Redesigning a minibinder against a Bacillus DUF1934 protein

The target was a DUF1934 domain-containing protein from Bacillus, possibly a single domain of it. Its binding site was formed mostly by beta strands, with loops at the edges, and an 85-residue minibinder lay against it mainly through helices 3 and 4.

Target sequence: MGQSEGVAVQITFSSEINDQGEKAHFSFATTGLYYIKGRNSYLRFDEKLHNGESVKTTVRWSNHEAWIKRTGTVTMKLPFIVGETTKGMYENVQGKMEMTANTDKIQSSWNPRDKQGDFELQYRLSMLGNKLGIYQIVIQFKEENHS

Starting binder: MKEKFEELLDEAKEKLENGDISNLEEIKEELKKVFKEVKAEGEFDKKLDFKLKEVFHMLLWLISEASGEFFSFFSEFLEYLKEKK

Predicted starting complex, target first:
């Protein structure tokens, strides 16, 4: 296994938003890299924008901590610590917007037989002092096997 | 004006779900215009607030180009929510 180089994975990103009794869900599928460095697990995937530019998304986690980082034409970093409120930032060429997350849950698993894993994150998001709801993110990933 | 605003939000959501950034600048400009009317008439309710939050959430995760176009609009909306009580 190429852990220092990462392994190619199929990724399904799912999100559910709950706010004052209203619910919405969205998901997308992509491919990327999964790797482990020290005590941290990493998922990375790229989005190629319509104009040829790209955005790289990295999700890093350990037992009770995580962060999500996007770099490219936008910059976003939002750290998560279970039971704590953390501060992040969303920035593009037009400005900056502070984010805060109060994290309820971080969980993950890896099944070596099926070569697939899950990362689950639940947090309460606020931006500019406004509570935006409860967010649950589930990222499923599975090693690509082209044989 | 509430119905028009909702229509524009539904259109934005559909485009984002399909990865389609065509006409998003036009939709953004119409949303800003109609937002002022809906705000002035006091027509925001929980459902409409949530639809706007939903579009914003999708923009955080899906299409960075589109989120740039909507950035100032979402800042204006967040300031409105702060005043609303």
């Amino acid at each position: 296994m190429g852990q220092s180089e990462g392994v190619a994975v199929q990724i399904t990103f799912s999100s559910e938003i709950n706010d004052q009794g209203e619910k919405a869900h969205f998901s997308f599928a992509t491919t990327g890299l999964y790797y482990i460095k020290g005590r941290n697990s990493y998922l990375r995937f790229d989005e190629k924008l319509h104009n040829g530019e790209s955005v790289k998304t990295t999700v890093r986690w350990s037992n009770h901590e995580a962060w999500i980082k996007r770099t490219g034409t936008v910059t976003m970093k939002l750290p998560f610590i279970v039971g704590e409120t953390t501060k992040g930032m969303y920035e593009n060429v037009q400005g900056k917007m502070e984010m805060t997350a109060n994290t309820d849950k971080i969980q993950s698993s890896w099944n070596p037989r099926d070569k697939q894993g899950d990362f689950e994150l639940q947090y309460r998001l606020s931006m500019l002092g406004n509570k935006l709801g409860i967010y649950q993110i589930v990222i499923q990933f599975k090693e690509e096997n082209h044989s | 004006m509430k119905e028009k605003f909702e229509e524009l939000l539904d259109e934005a959501k559909e485009k984002l779900e399909n990865g389609d950034i065509s006409n998003l600048e036009e939709i953004k400009e119409e949303l800003k215009k109609v937002f002022k009317e809906v705000k002035a008439e006091g027509e925001f309710d929980k459902k409409l607030d949530f639809k706007l939050k939903e579009v914003f959430h999708m923009l955080l995760w899906l299409i960075s180009e589109a989120s740039g176009e909507f950035f100032s609009f979402f800042s204006e909306f967040l300031e409105y929510l702060k005043e609303k009580k």

All structures and binding changes here were computed, and none was checked by experiment. Each trial was built on and compared with the parent, meaning the best design up to that point. Replacements always refer to the binder.

Trial 1 was K53F+L78T. Binder Lys53 had formed a salt bridge with target Asp19 and touched Leu132, while Leu78 lay against target Leu128 and Asn130. Predicted affinity fell sharply, and the parent stayed. No reliable bound arrangement emerged; losing the charge pair, shrinking the leucine, or both could have been responsible.

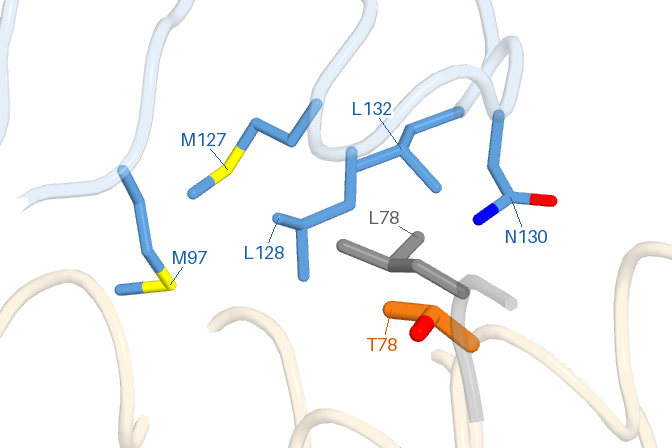
L78T beside target Met97, Met127, Leu128, Asn130 and Leu132, with the old side chain gray, the new one orange and target residues blue. These views use one predicted model apiece and draw its polar contacts as dashes; a bond that most other predictions lack is treated as absent in the text.

Trial 2 combined E69Y+K82E. Glu69 had no lasting contact, and the backbone of Lys82 hydrogen-bonded to target Asn130. Computed binding held level, so neither was kept. Tyr69 found no partner and Glu82 only grazed target Leu128 and Asn130, suggesting that charge mattered little here.

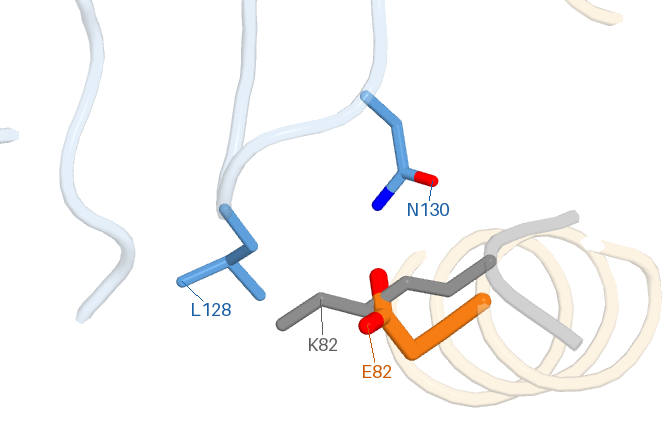
K82E with target Leu128 and Asn130.

In trial 3, K46M+L78E replaced a lysine resting on target Gln20 and the leucine beside Leu128. Computed binding went far down, and the pair was dropped. The complex could not be placed with confidence. A carboxylate beside a hydrophobic patch was a plausible cause, though it was not tested alone.

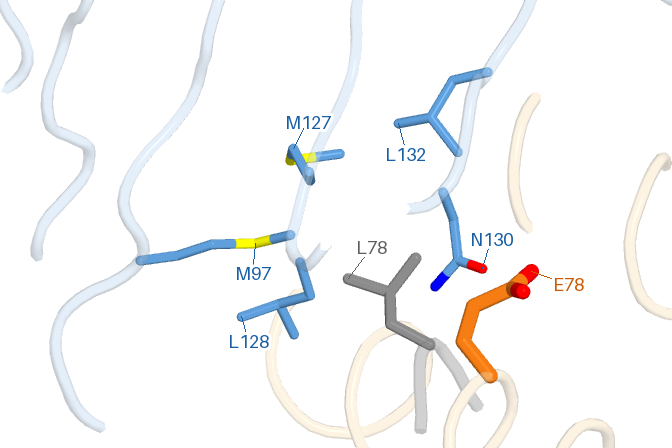
L78E with target Met97, Met127, Leu128, Asn130 and Leu132.

Trial 4 was H57I+L78S. Besides the same leucine, it changed His57, which hydrogen-bonded to target Ser15 and touched Ile17, Phe26 and Tyr135. Predicted affinity fell, leaving the parent in place. Ile57 retained only Tyr135, while Ser78 still reached Leu128 and added a hydrogen bond to Asn130. Losing the histidine's mix of polar and ring contacts may have outweighed that addition.

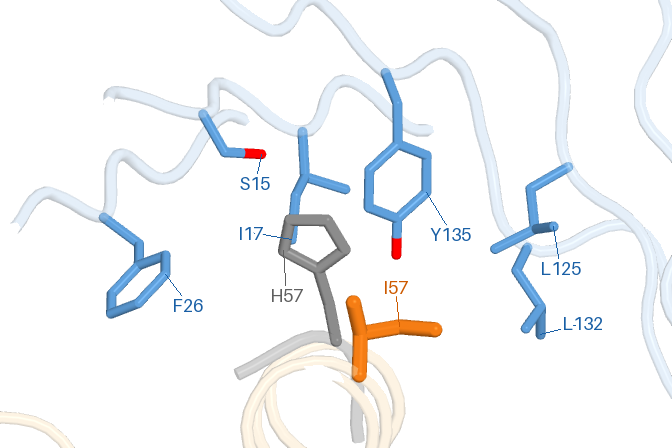
H57I among target Ser15, Ile17, Phe26, Leu125, Leu132 and Tyr135.

Trial 5, K46I+F50L, altered the lysine on target Gln20 and a phenylalanine covering Ile17, Asp19, Glu22, Lys23 and Ala24. Computed binding barely moved, and the parent remained. Ile46 reached Gln20 and Glu22, and Leu50 kept all the ring's partners except Asp19, so aliphatic side chains seemed adequate at this edge.

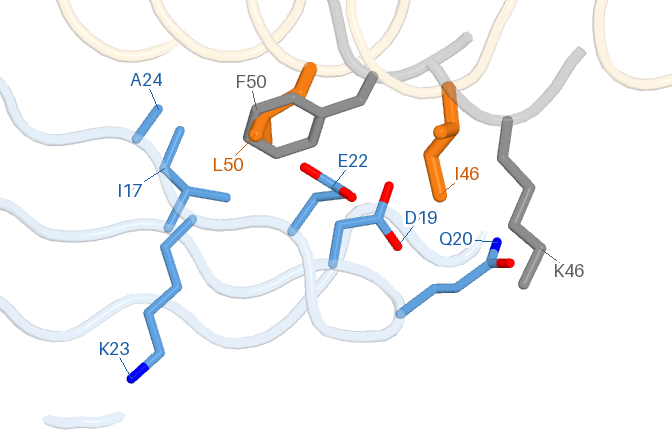
K46I+F50L with target Ile17, Asp19, Gln20, Glu22, Lys23 and Ala24.

Trial 6 made the single replacement L78F, at the leucine touching target Leu128 and Asn130. Predicted affinity rose, and this became the parent. Phe78 preserved the backbone hydrogen bond to Asn130 and spread over target Met97, Met127, Leu128 and Leu132. The larger ring probably filled a hydrophobic patch that leucine had only partly covered, consistent with the poorer predictions for designs carrying smaller or polar residues there.

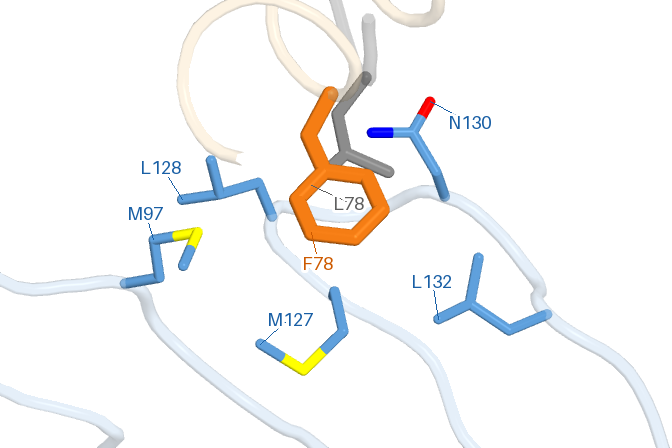
L78F with target Met97, Met127, Leu128, Asn130 and Leu132.

Trial 7 paired M58R+K82S. Met58 had rested on target Phe26, and Lys82 held Asn130 through its backbone. Computed binding went up, and both were carried forward. Arg58 stayed on Phe26 while hydrogen-bonding to the backbone of target His25, and Ser82 added a side-chain hydrogen bond to Asn130. Each apparently gained a polar contact without giving up the old one, but their shares could not be separated.

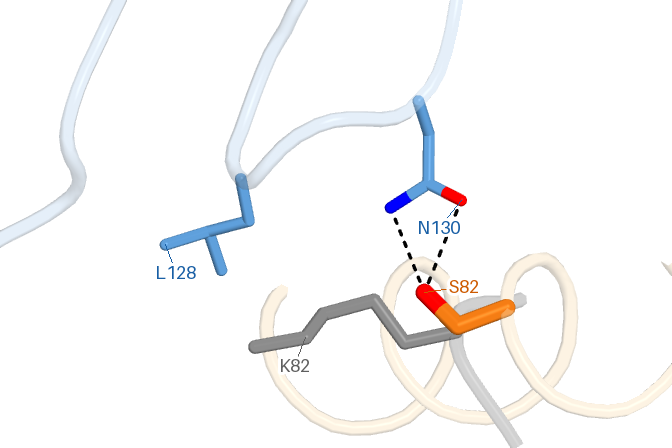
K82S with target Leu128 and Asn130.

Trial 8 was K46N+E65L. Lys46 touched target Gln20, and Glu65 now lay against Leu49 and His50, hydrogen-bonding to the latter. Predicted affinity fell steeply, and the pair was discarded. Neither new residue held a stable contact. Leucine cannot make glutamate's side-chain hydrogen bond, which may have contributed, as may the loss at Gln20.

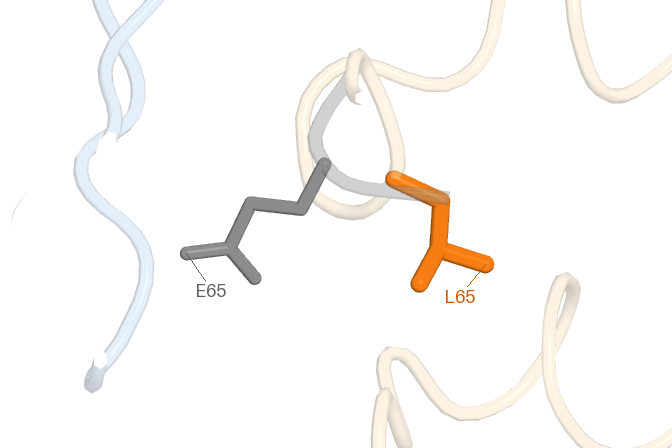
E65L, with the old binder laid onto the new pose and no target residue near enough to draw.

Trial 9, E54G+F78Y, changed a glutamate touching target Ala24 and the ring on the Met97 and Met127 patch. Computed binding dropped a long way, so the parent stayed. No dependable pose was found. Glycine could have destabilized helix 3, or the tyrosine hydroxyl could have suited the nonpolar patch poorly.

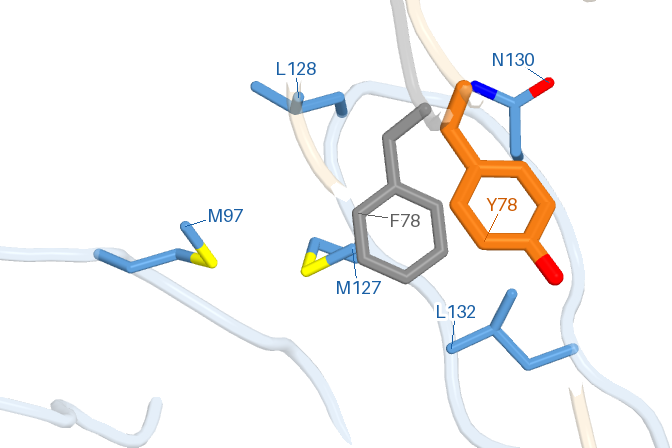
F78Y with target Met97, Met127, Leu128, Asn130 and Leu132.

Trial 10 brought L60Y+E65N. Leu60 touched target Tyr90 and Met99, its backbone bonded to Arg70, and Glu65 held Leu49 and His50. Predicted affinity fell, and neither was retained. Tyr60 added target Met76, Leu125, Tyr135 and a hydrogen bond to Tyr123, but binder Trp61 lost Met76, and Asn65 traded its partners for target Glu53. Crowding of the tryptophan or release of His50 may have offset the added contacts.

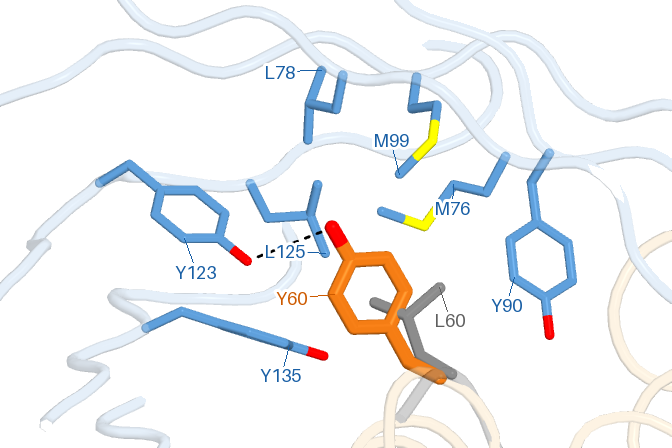
L60Y among target Met76, Leu78, Tyr90, Met99, Tyr123, Leu125 and Tyr135.

In trial 11, F56Y+H57F changed a ring lying on target Met127 and Leu132 and the histidine bonded to Ser15. Computed binding went down heavily, and the parent was kept. The prediction gave no trustworthy pose. Phenylalanine at 57, like isoleucine, could not bond to Ser15, though a hydroxyl at 56 might also have been costly.

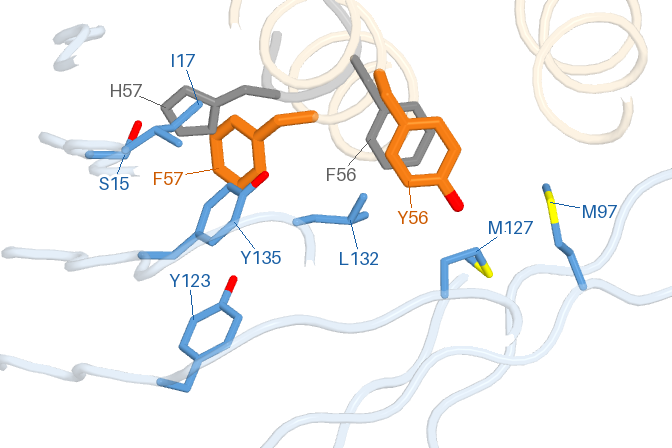
F56Y+H57F with target Ser15, Ile17, Met97, Tyr123, Met127, Leu132 and Tyr135.

Trial 12 was L60A+F71L. Leu60 sat on target Tyr90 and Met99, while Phe71 spanned Tyr90, Asn92 and the stretch from Gln94 to Met97. Predicted affinity fell by a wide margin, and both were dropped. Ala60 kept only Tyr90 and Leu71 only Met97, and binder His57 lost its bond to Ser15. Shrinking both side chains probably left the interface underpacked.

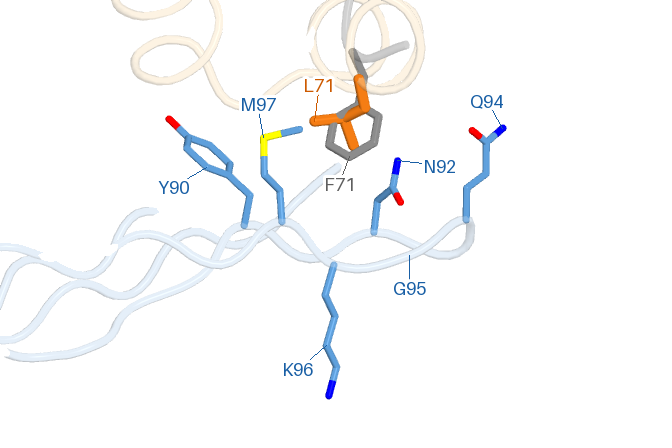
F71L with target Tyr90, Asn92, Gln94, Gly95, Lys96 and Met97.

Trial 13 was S67M+F71W. Ser67 had no persistent contact in this parent, and Phe71 covered that same stretch. Computed binding went up, making this the new parent. Met67 settled on target Tyr90, Trp71 kept the phenylalanine's partners, and binder Ser64 gained hydrogen bonds to target Glu47 and Arg70. More nonpolar surface around Tyr90 likely helped, although neither replacement was isolated.

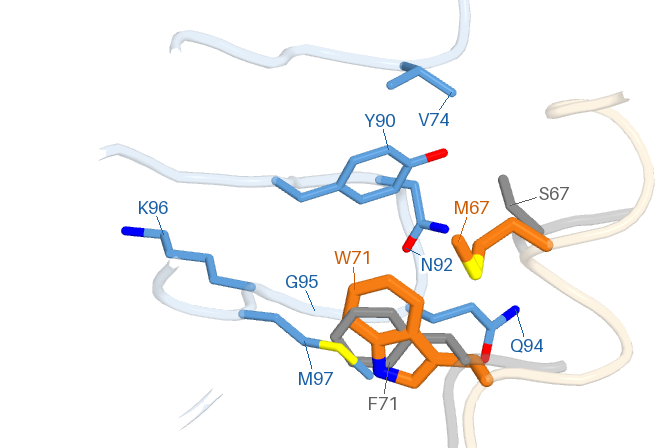
S67M+F71W with target Val74, Tyr90, Asn92, Gln94, Gly95, Lys96 and Met97.

Trial 14, I21V+S64P, replaced a loop isoleucine touching target His50 and the serine bonded to Glu47 and Arg70. Predicted affinity was essentially unchanged, and the parent stood. Val21 only brushed His50, and Pro64 lost the hydrogen bonds, which suggested that they were dispensable.

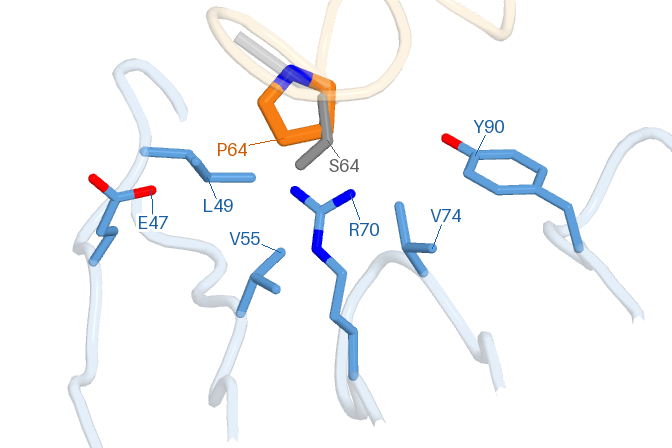
S64P with target Glu47, Leu49, Val55, Arg70, Val74 and Tyr90.

Trial 15 combined E65D+G68R. Glu65 touched target Leu49 and bonded to Glu47 and His50, while Gly68 skimmed Asn92 and Gln94. Computed binding stayed about the same, so neither was adopted. Asp65 retained Leu49 and a bond to the His50 backbone, and Arg68 reached target Val93. Unlike leucine or asparagine, the shorter acid preserved some hold on His50, perhaps enough.

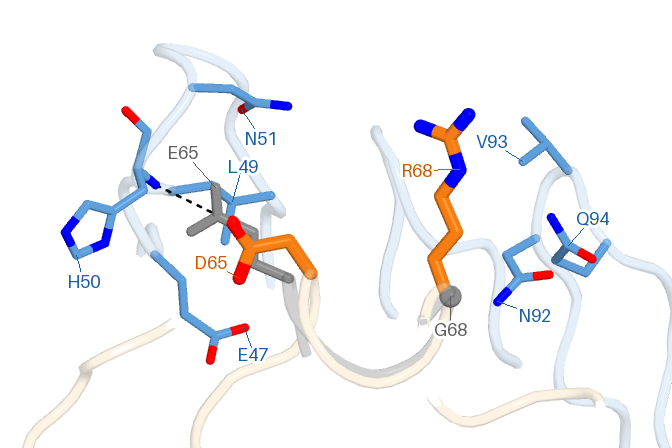
E65D+G68R with target Glu47, Leu49, His50, Asn51, Asn92, Val93 and Gln94.

Trial 16 was D49H alone, at a binder aspartate lying close to the like-charged target Asp19. Predicted affinity fell, and Asp49 stayed. His49 made no lasting contact, and binder Trp61 lost a hydrogen bond to target Tyr123. Relieving repulsion would ordinarily help, and the local contacts did not explain the result.

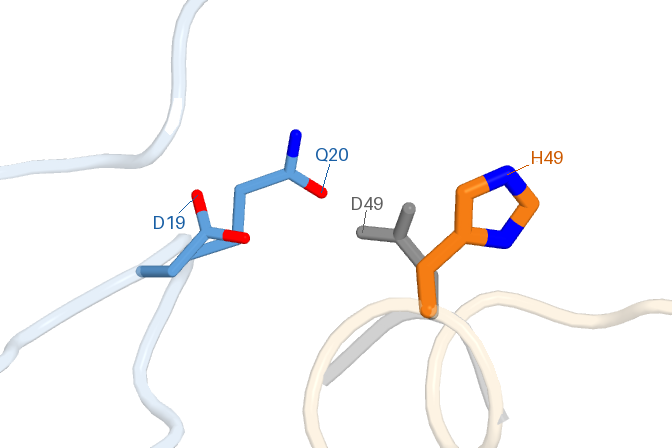
D49H with target Asp19 and Gln20.

Trial 17 made S64G, at the serine bonded to target Glu47 and Arg70. Computed binding showed no clear change, and the parent was retained. Gly64 kept only the backbone bond to Glu47, implying, as proline had, that the hydroxyl contributed little.

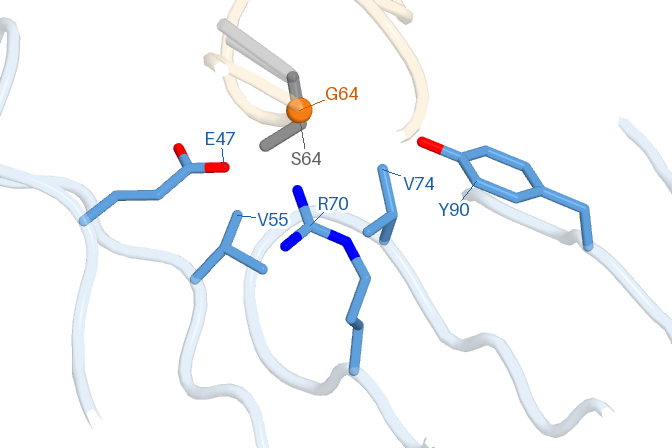
S64G with target Glu47, Val55, Arg70, Val74 and Tyr90.

The best design came from trial 13 and carried M58R+S67M+F71W+L78F+K82S. Its predicted affinity was far above that of the start, and its interface was modelled with confidence.

Final binder: MKEKFEELLDEAKEKLENGDISNLEEIKEELKKVFKEVKAEGEFDKKLDFKLKEVFHRLLWLISEAMGEFWSFFSEFFEYLSEKK

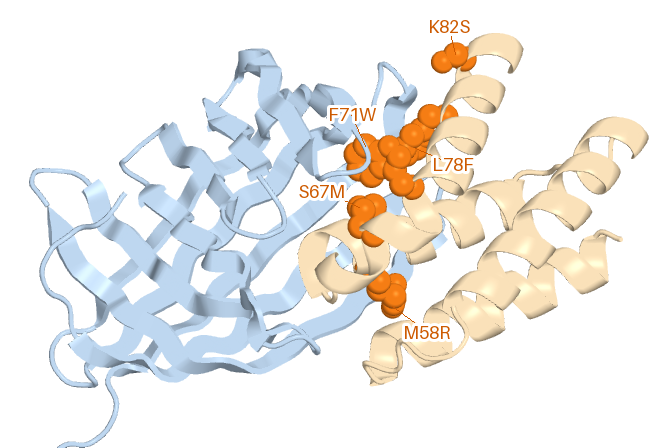
The whole final complex, with the target pale blue, the binder pale orange and side chains that differ from the start as orange spheres.

Overall, the predictions favored large nonpolar side chains at binder 78, 71 and 67: phenylalanine on target Met97, Met127, Leu128 and Leu132, and tryptophan with methionine around Tyr90. Only Phe78 was shown to help on its own. Binder Trp61, never replaced, sat centrally among target Phe13, Phe26, Ile68, Met76, Tyr135 and Ile137, with Phe56 and Leu60 supplying further packing. Among polar residues, the favored pattern was histidine at 57 for target Ser15, arginine at 58 for the His25 backbone, an acid at 65 for His50 and serine at 82 for Asn130, with Lys53 still paired to Asp19. Binder positions 21, 50, 64, 68 and 69 looked tolerant of the replacements tried.

The predictions argued against histidine in place of Asp49 and, less certainly because these came in pairs, against small or polar residues at 78, a smaller side chain at 71, resizing Leu60, nonpolar residues at 57, neutral ones at 65, glycine at 54 and hydroxyls on the rings at 56 and 78.